# Designing a minibinder against a CopG domain protein

Our target is a ribbon-helix-helix CopG domain-containing protein from Gammaproteobacteria.

Target sequence: MATAENLVRKQIMLSTDNIEKLDKLSKQRGTSAAEIVRLSIESYDPDSADIEENELLELVSERLKEAIKETASTRRRLNKALKTLASQETK

Starting binder, 93 residues: SSKRSLTEIGIEIIEILEIMEDNEDDLEIVAEAVEEAGELIEEYEEVVKEALEEGEGDEEKERLMRPVLINLEEFKRQLERWAELLYELRRAA

Computed backbone of the complex, before any changes:
Amino acid sequence: MATAENLVRKQIMLSTDNIEKLDKLSKQRGTSAAEIVRLSIESYDPDSADIEENELLELVSERLKEAIKETASTRRRLNKALKTLASQETK
Amino acid sequence: SSKRSLTEIGIEIIEILEIMEDNEDDLEIVAEAVEEAGELIEEYEEVVKEALEEGEGDEEKERLMRPVLINLEEFKRQLERWAELLYELRRAA
């Protein structure tokens, strides 16, 4: 709140995806895009992992395996419903 | 537009899979998620394959990425079957 007097203008090029995310976050949190950028910079720690790449690979692999199982189960349920609907029609 | 990293796409895959899991009874939400997941899976597979080629000879990377590629391929088949089922359901309505 008391940082407005310490602000310096700096021009930075951002991708369209960056801009879209900033606008979405700004609306969701009720704050300016500039404030979102400042919070992101303050929270950035180049020595701390974002989730480590190897850990993310393992997580994605496990979540895909779970999704394969759940998707197949849901698909079987819907196929049964479709067969029931088809048999109720007088074809 | 610039290429996205393994981390960026991987996080989005986790998020879209959670949406599918949390909304499994809402066919329209799942249908939209299936379409987005298909695009993410194709993009991720491409980036993982590139990373594997760049890291050839790194046994640790190969051990980690091979299960990812196997599961990506299988999940892609599941999404294709989902797309076929959704098409049939829309025609039956």

Every complex here is a model, and every binding outcome is a prediction drawn from those models, not a measurement.

## 1. Y44A + V68A

We begin with the binder's Y44, on helix 2, against target V60, and its V68, on helix 3, against target L57 and S61. It seems from the model that Y44A + V68A is very unfavorable to binding. No reliable pose emerges. Alanines probably leave hollows over those greasy target residues, so the starting design remains our best so far, the incumbent.

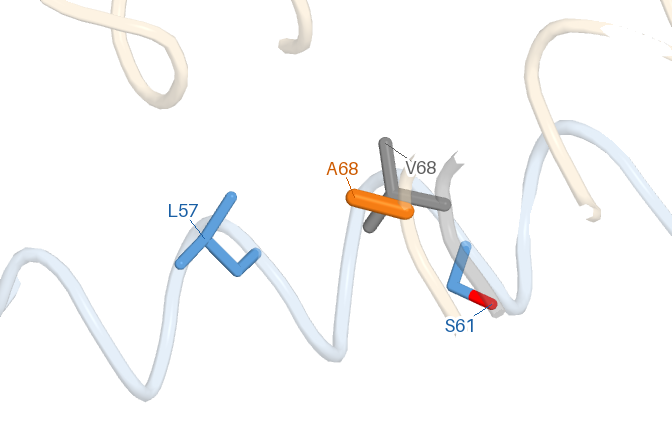
V68A, laid onto the earlier pose near target L57 and S61, with the old side chain gray, the new one orange and target residues blue. Each close-up shows one of several predicted models, with close polar atoms joined by dashes; some don't hold up in repeat predictions, and the text doesn't count them.

## 2. G10Y + W82F

Binder G10, on helix 1, grazes target L56 and V60, while W82, on helix 3, covers target T71, T74 and L78. For G10Y + W82F, predicted binding strength shrinks sharply. The complex is uncertain. Tyrosine may not fit where glycine sat, though we cannot separate the swaps.

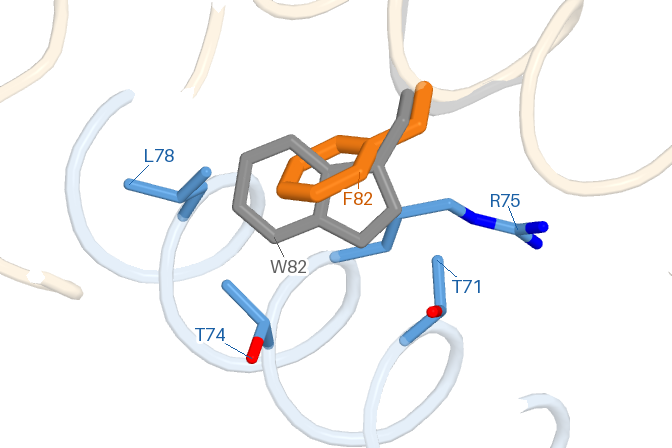
W82F with target T71, T74, R75 and L78.

## 3. I14V + F75L

Binder I14 meets target L59, V60 and R63, and F75 meets target L64, A67 and I68. The predicted call on I14V + F75L: worse. We get no trustworthy pose. Both replacements are hydrophobic but smaller, so perhaps they underfill the interface.

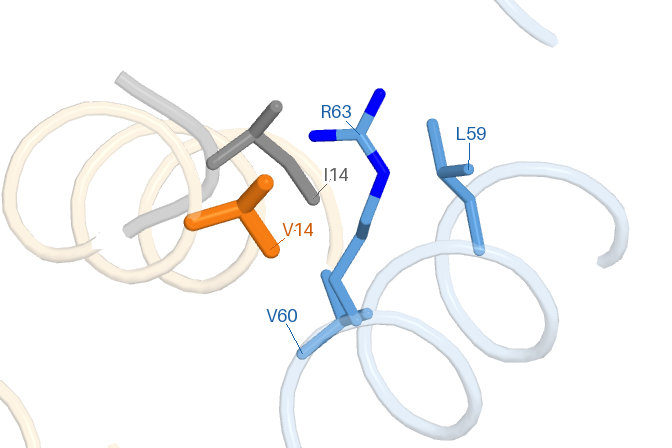
I14V, laid onto the earlier pose, with target L59, V60 and R63.

## 4. Y44M + L64F

We return to binder Y44, over target V60, along with binder L64, which lies against target N54, L57 and E58. For modelled binding, Y44M + L64F is harmful. The binder finds no convincing placement. Both positions stay hydrophobic, which suggests that shape matters too.

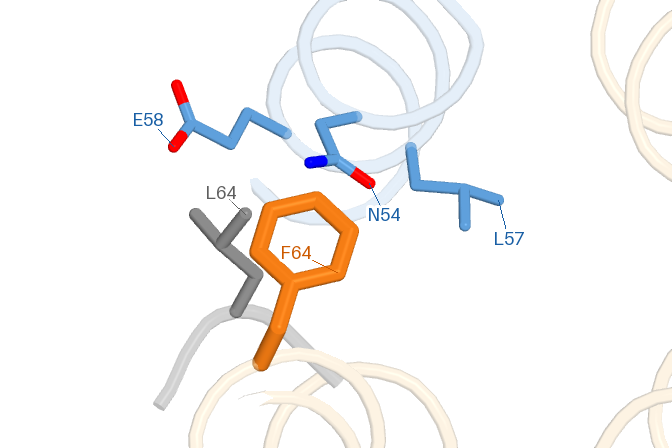
L64F with target N54, L57 and E58.

## 5. L17A + E74A

Binder L17 rests on target R63, L64 and A67, and E74 leans on target I68. The L17A + E74A variant is predicted to bind more weakly than the incumbent. Its pose is unresolved. Lost packing could explain this, since even glutamate offers a carbon stem to a greasy neighbor.

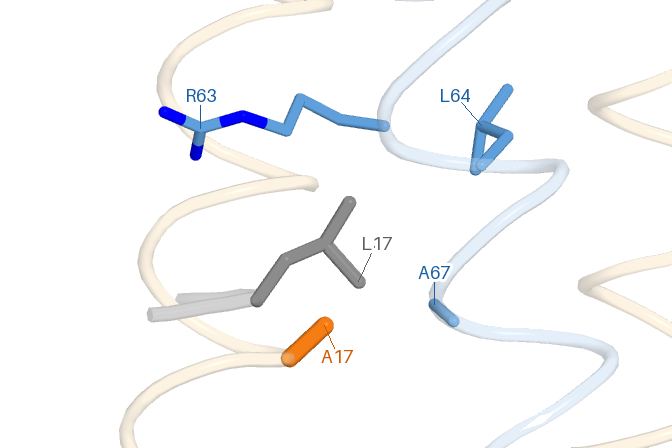
L17A, laid onto the earlier pose, with target R63, L64 and A67.

## 6. Y44I + Q78W

Besides Y44, on target V60, we change binder Q78, which touches target T71 and hydrogen-bonds to R75. In the model, Y44I + Q78W seems unfavorable to binding. Again the pose is doubtful. Tryptophan may crowd the target, or isoleucine may poorly replace the ring.

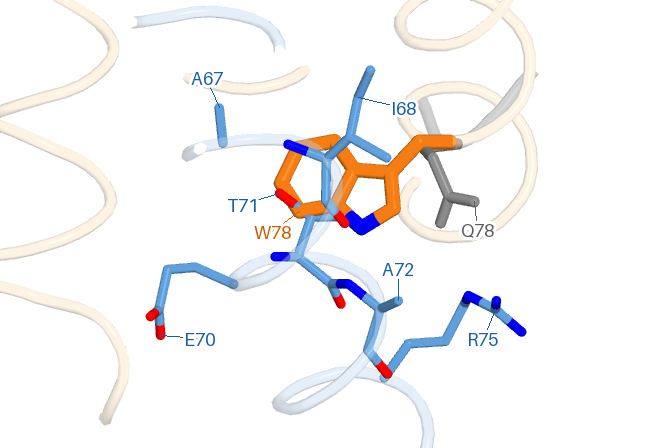
Q78W, laid onto the earlier pose, with target A67, I68, E70, T71, A72 and R75.

## 7. E24N + R81Y

Binder E24, in a loop, brushes target T74, while R81 lies against target R75, positive beside positive. For E24N + R81Y, predicted binding strength persists.

Y81 keeps the R75 contact without the repulsion and hydrogen-bonds to target N79. But N24 makes no lasting contact, and binder D25 loses its salt bridge to target R77. Gains and losses may cancel, and we keep the incumbent.

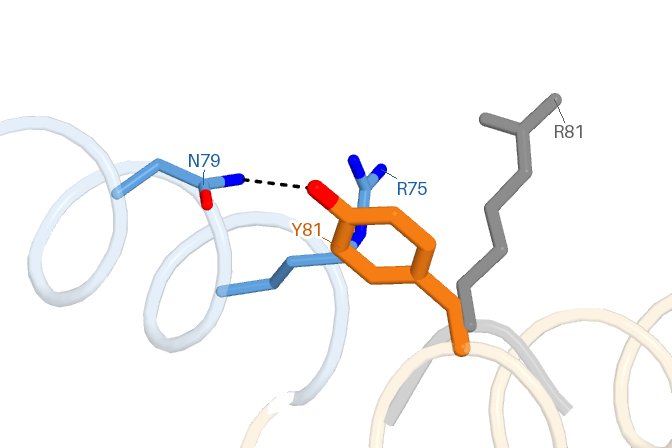
R81Y with target R75 and N79.

## 8. T7R + P67R

Binder T7, early in helix 1, touches target L56, and P67, in helix 3, skims target S61. The predicted call on T7R + P67R: better.

R7 retains L56 and adds a hydrogen bond to the backbone of target I51, while R67 only brushes target E58 and S61. Binder K61 gains packing against target E53 as L6 loses it. Arginine plausibly suits this acidic stretch, and removing proline may steady the helix. We carry both swaps into a new incumbent.

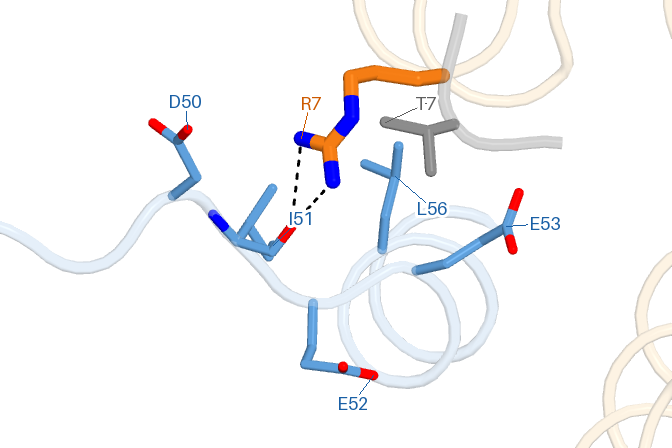
T7R with target D50, I51, E52, E53 and L56.

## 9. R67E + A92P

Binder R67 lightly touches target E58 and S61, and A92, near the chain's end, has no regular partner. For computed binding, R67E + A92P is inconsequential.

E67 contacts target S61 and forms a salt bridge with K65, while P92 stays unengaged. Binder N71 loses its hydrogen bonds to S61, though V68 gains one through its backbone. With opposite charges nearby, position 67 apparently tolerates either sign. The incumbent stays.

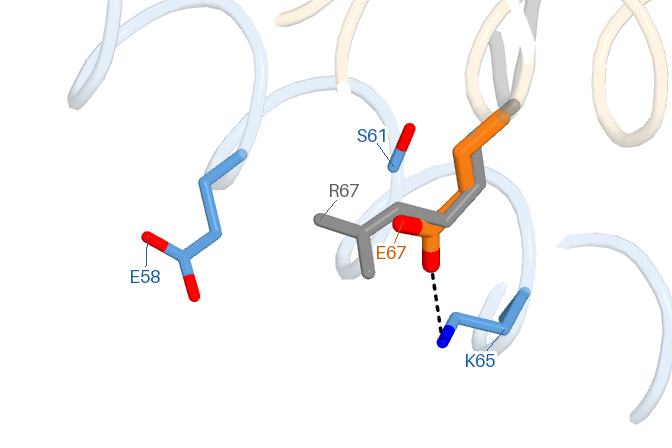
R67E with target E58, S61 and K65.

## 10. K61L + L89M

At opposite ends of helix 3, binder K61 makes a salt bridge with target E53, and L89 contacts target L78 and L82. The K61L + L89M variant is expected to bind more weakly than the incumbent.

M89 keeps those leucines, but L61 settles against target N54 and L57 instead of E53. Binder E21 also loses a salt bridge to target R63. The missing charge pairs are a plausible cause.

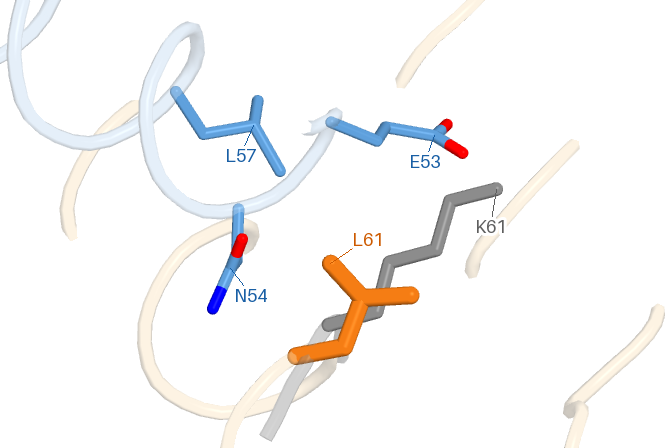
K61L with target E53, N54 and L57.

## 11. L17M + K61Q

Now we pair K61, the partner of target E53, with binder L17, on target R63, L64 and A67. Placed in the incumbent, L17M + K61Q seems unfavorable to predicted binding.

M17 loses target L64. Q61 hydrogen-bonds to target N54 and touches L57, leaving binder R7 to pair with E53. Binder E21 ends up near the like-charged target E66. Both neutral replacements for K61 accompany a decline, suggesting its charge helps, though neither comes alone.

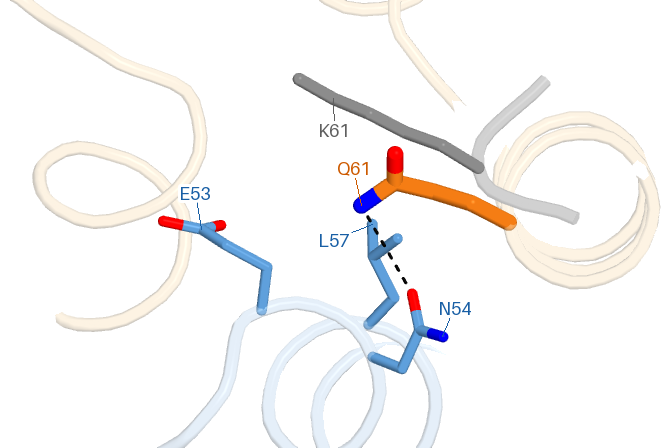
K61Q with target E53, N54 and L57.

## 12. R7Y + Y44R

Binder R7 engages target L56 and the I51 backbone, and Y44 covers target V60. For R7Y + Y44R, modelled binding strength shrinks drastically. No dependable complex appears. We have taken a positive charge from an acidic region and put one beside a valine, and either could hurt.

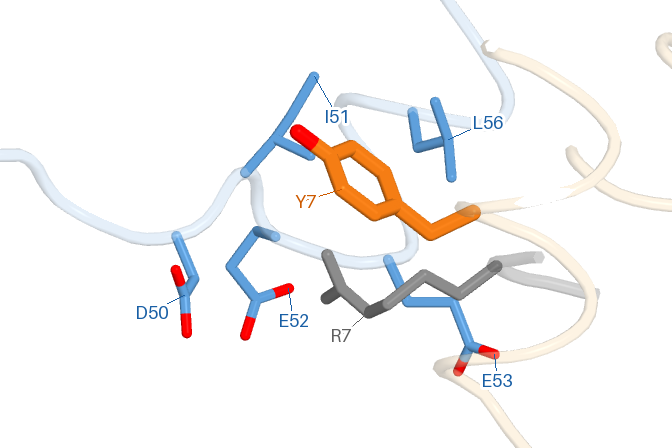
R7Y, laid onto the earlier pose, with target D50, I51, E52, E53 and L56.

## 13. L6F + L64F

Binder L6 grazes target E53 and L56, and binder L64 sits against target N54, L57 and E58. The predicted call on L6F + L64F: far worse. The pose is unreliable, as in our earlier design with L64F. That ring may be too bulky here, though its companion swaps could contribute.

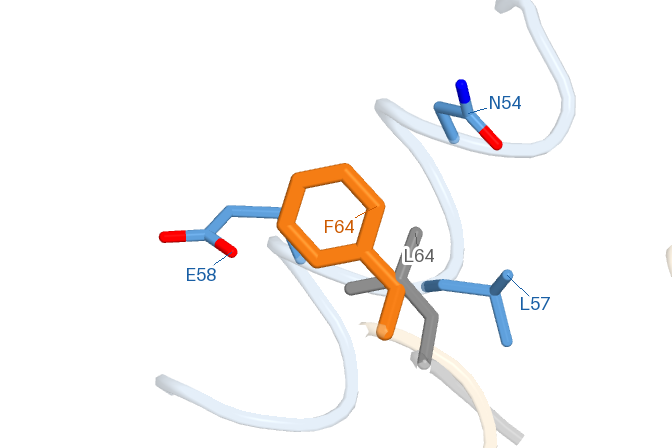
L64F with target N54, L57 and E58.

## 14. D25N + L85M

Binder D25 has no lasting contact in the incumbent, while binder L85 touches target R75, L78 and N79. For predicted binding, D25N + L85M makes no real difference. N25 remains free and M85 keeps the same partners, presumably because methionine stands in well for leucine here. We adopt neither.

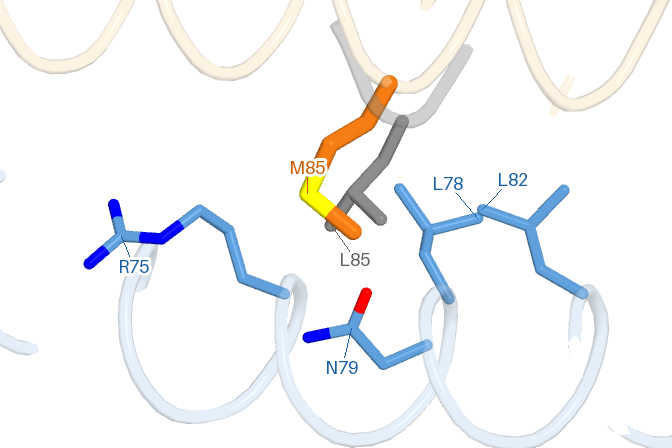
L85M with target R75, L78, N79 and L82.

## 15. N71Q + L85V

Binder N71 hydrogen-bonds to the side chain and backbone of target S61 and touches L64 and K65. Binder L85 again faces target R75, L78 and N79. The N71Q + L85V variant is predicted to bind more strongly than the incumbent.

Q71 preserves the hydrogen bonds and lies against target S61 and L64, while V85 keeps leucine's partners. Binder R67 gains a salt bridge to target E58, Q78 trades target I68 for T71, and V68 loses target L57. A longer amide and a smaller hydrophobe may let helix 3 seat better. Both go forward.

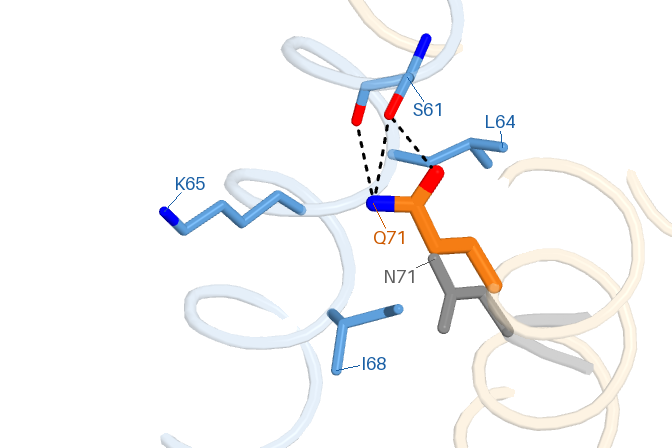
N71Q with target S61, L64, K65 and I68.

## 16. E24D + L89H

Binder E24 is near the like-charged target E70, and L89 nestles against target L78, A81 and L82. The model suggests that E24D + L89H is unfavorable to binding.

D24 only skims target T74 and R77, and H89 retains just a glancing touch on L82. Binder K61, Q78 and E88 also lose packing, although W82 gains a hydrogen bond to the backbone of target T71. Polar histidine probably suits this greasy patch poorly.

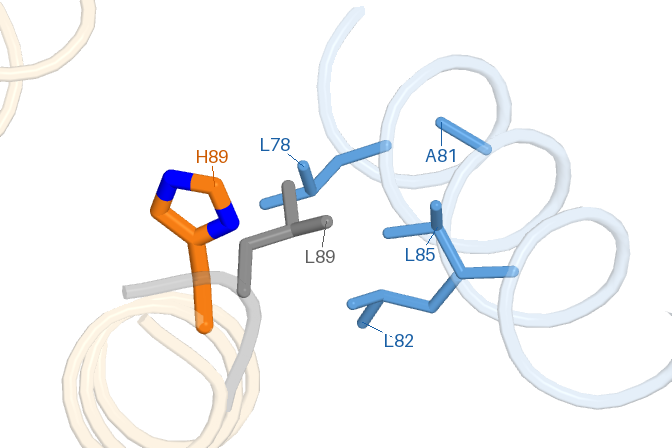
L89H with target L78, A81, L82 and L85.

## 17. E21R + W82L

Binder E21, on helix 1, sits near the like-charged target E66, and W82 spans target T71, T74, R75 and L78. For E21R + W82L, predicted binding strength grows.

R21 forms salt bridges with target E66 and E70, despite the nearby positive R63. Binder L82 keeps tryptophan's partners except L78. Elsewhere, binder R7 pairs with target E52, and L17 gains a backbone hydrogen bond to target R63 while losing L64. Turning repulsion into attraction is an appealing explanation, but the swaps share the credit. We keep both.

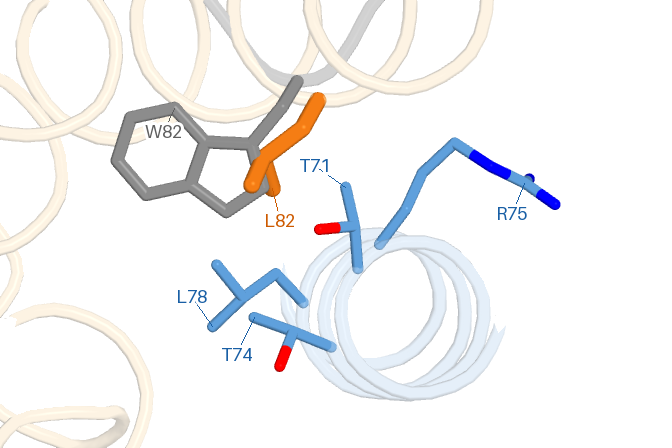
W82L with target T71, T74, R75 and L78.

## What this target wants

Our best design carries T7R + E21R + P67R + N71Q + W82L + L85V. It is predicted to bind far better than the start, with a confidently modelled interface.

Final binder: SSKRSLREIGIEIIEILEIMRDNEDDLEIVAEAVEEAGELIEEYEEVVKEALEEGEGDEEKERLMRRVLIQLEEFKRQLERLAEVLYELRRAA

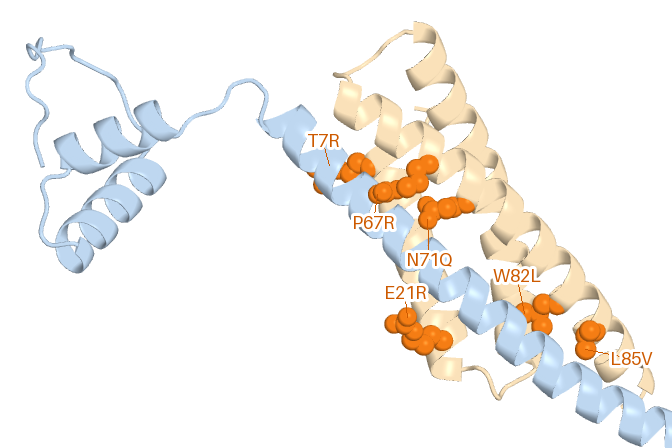
The whole final complex, with the target pale blue, the binder pale orange and the changed side chains as orange spheres.

So what do the predictions favor? First, well-fitted nonpolar cover along the target's helical face. Binder I11, I14, L17, Y44, L64 and F75 serve the stretch from target L56 to I68. Farther along, leucine at binder 82 and valine at 85 suffice, with leucine at 89 against target L78, A81 and L82.

Second, they favor matching polar partners. Binder R7, K61 and R21 answer target E52, E53 and the E66 and E70 pair, while binder E18 meets target R63. An amide at binder 71, glutamine in our best design, holds target S61. Positions 24, 25, 67 and 81 look more forgiving.

Finally, the predictions discourage shrinking the central hydrophobes, replacing Y44, neutralizing K61, placing histidine at 89, and adding rings at 10, 64 or 78. Every swap came with a partner, so these are inferences from pairs rather than verdicts on single residues.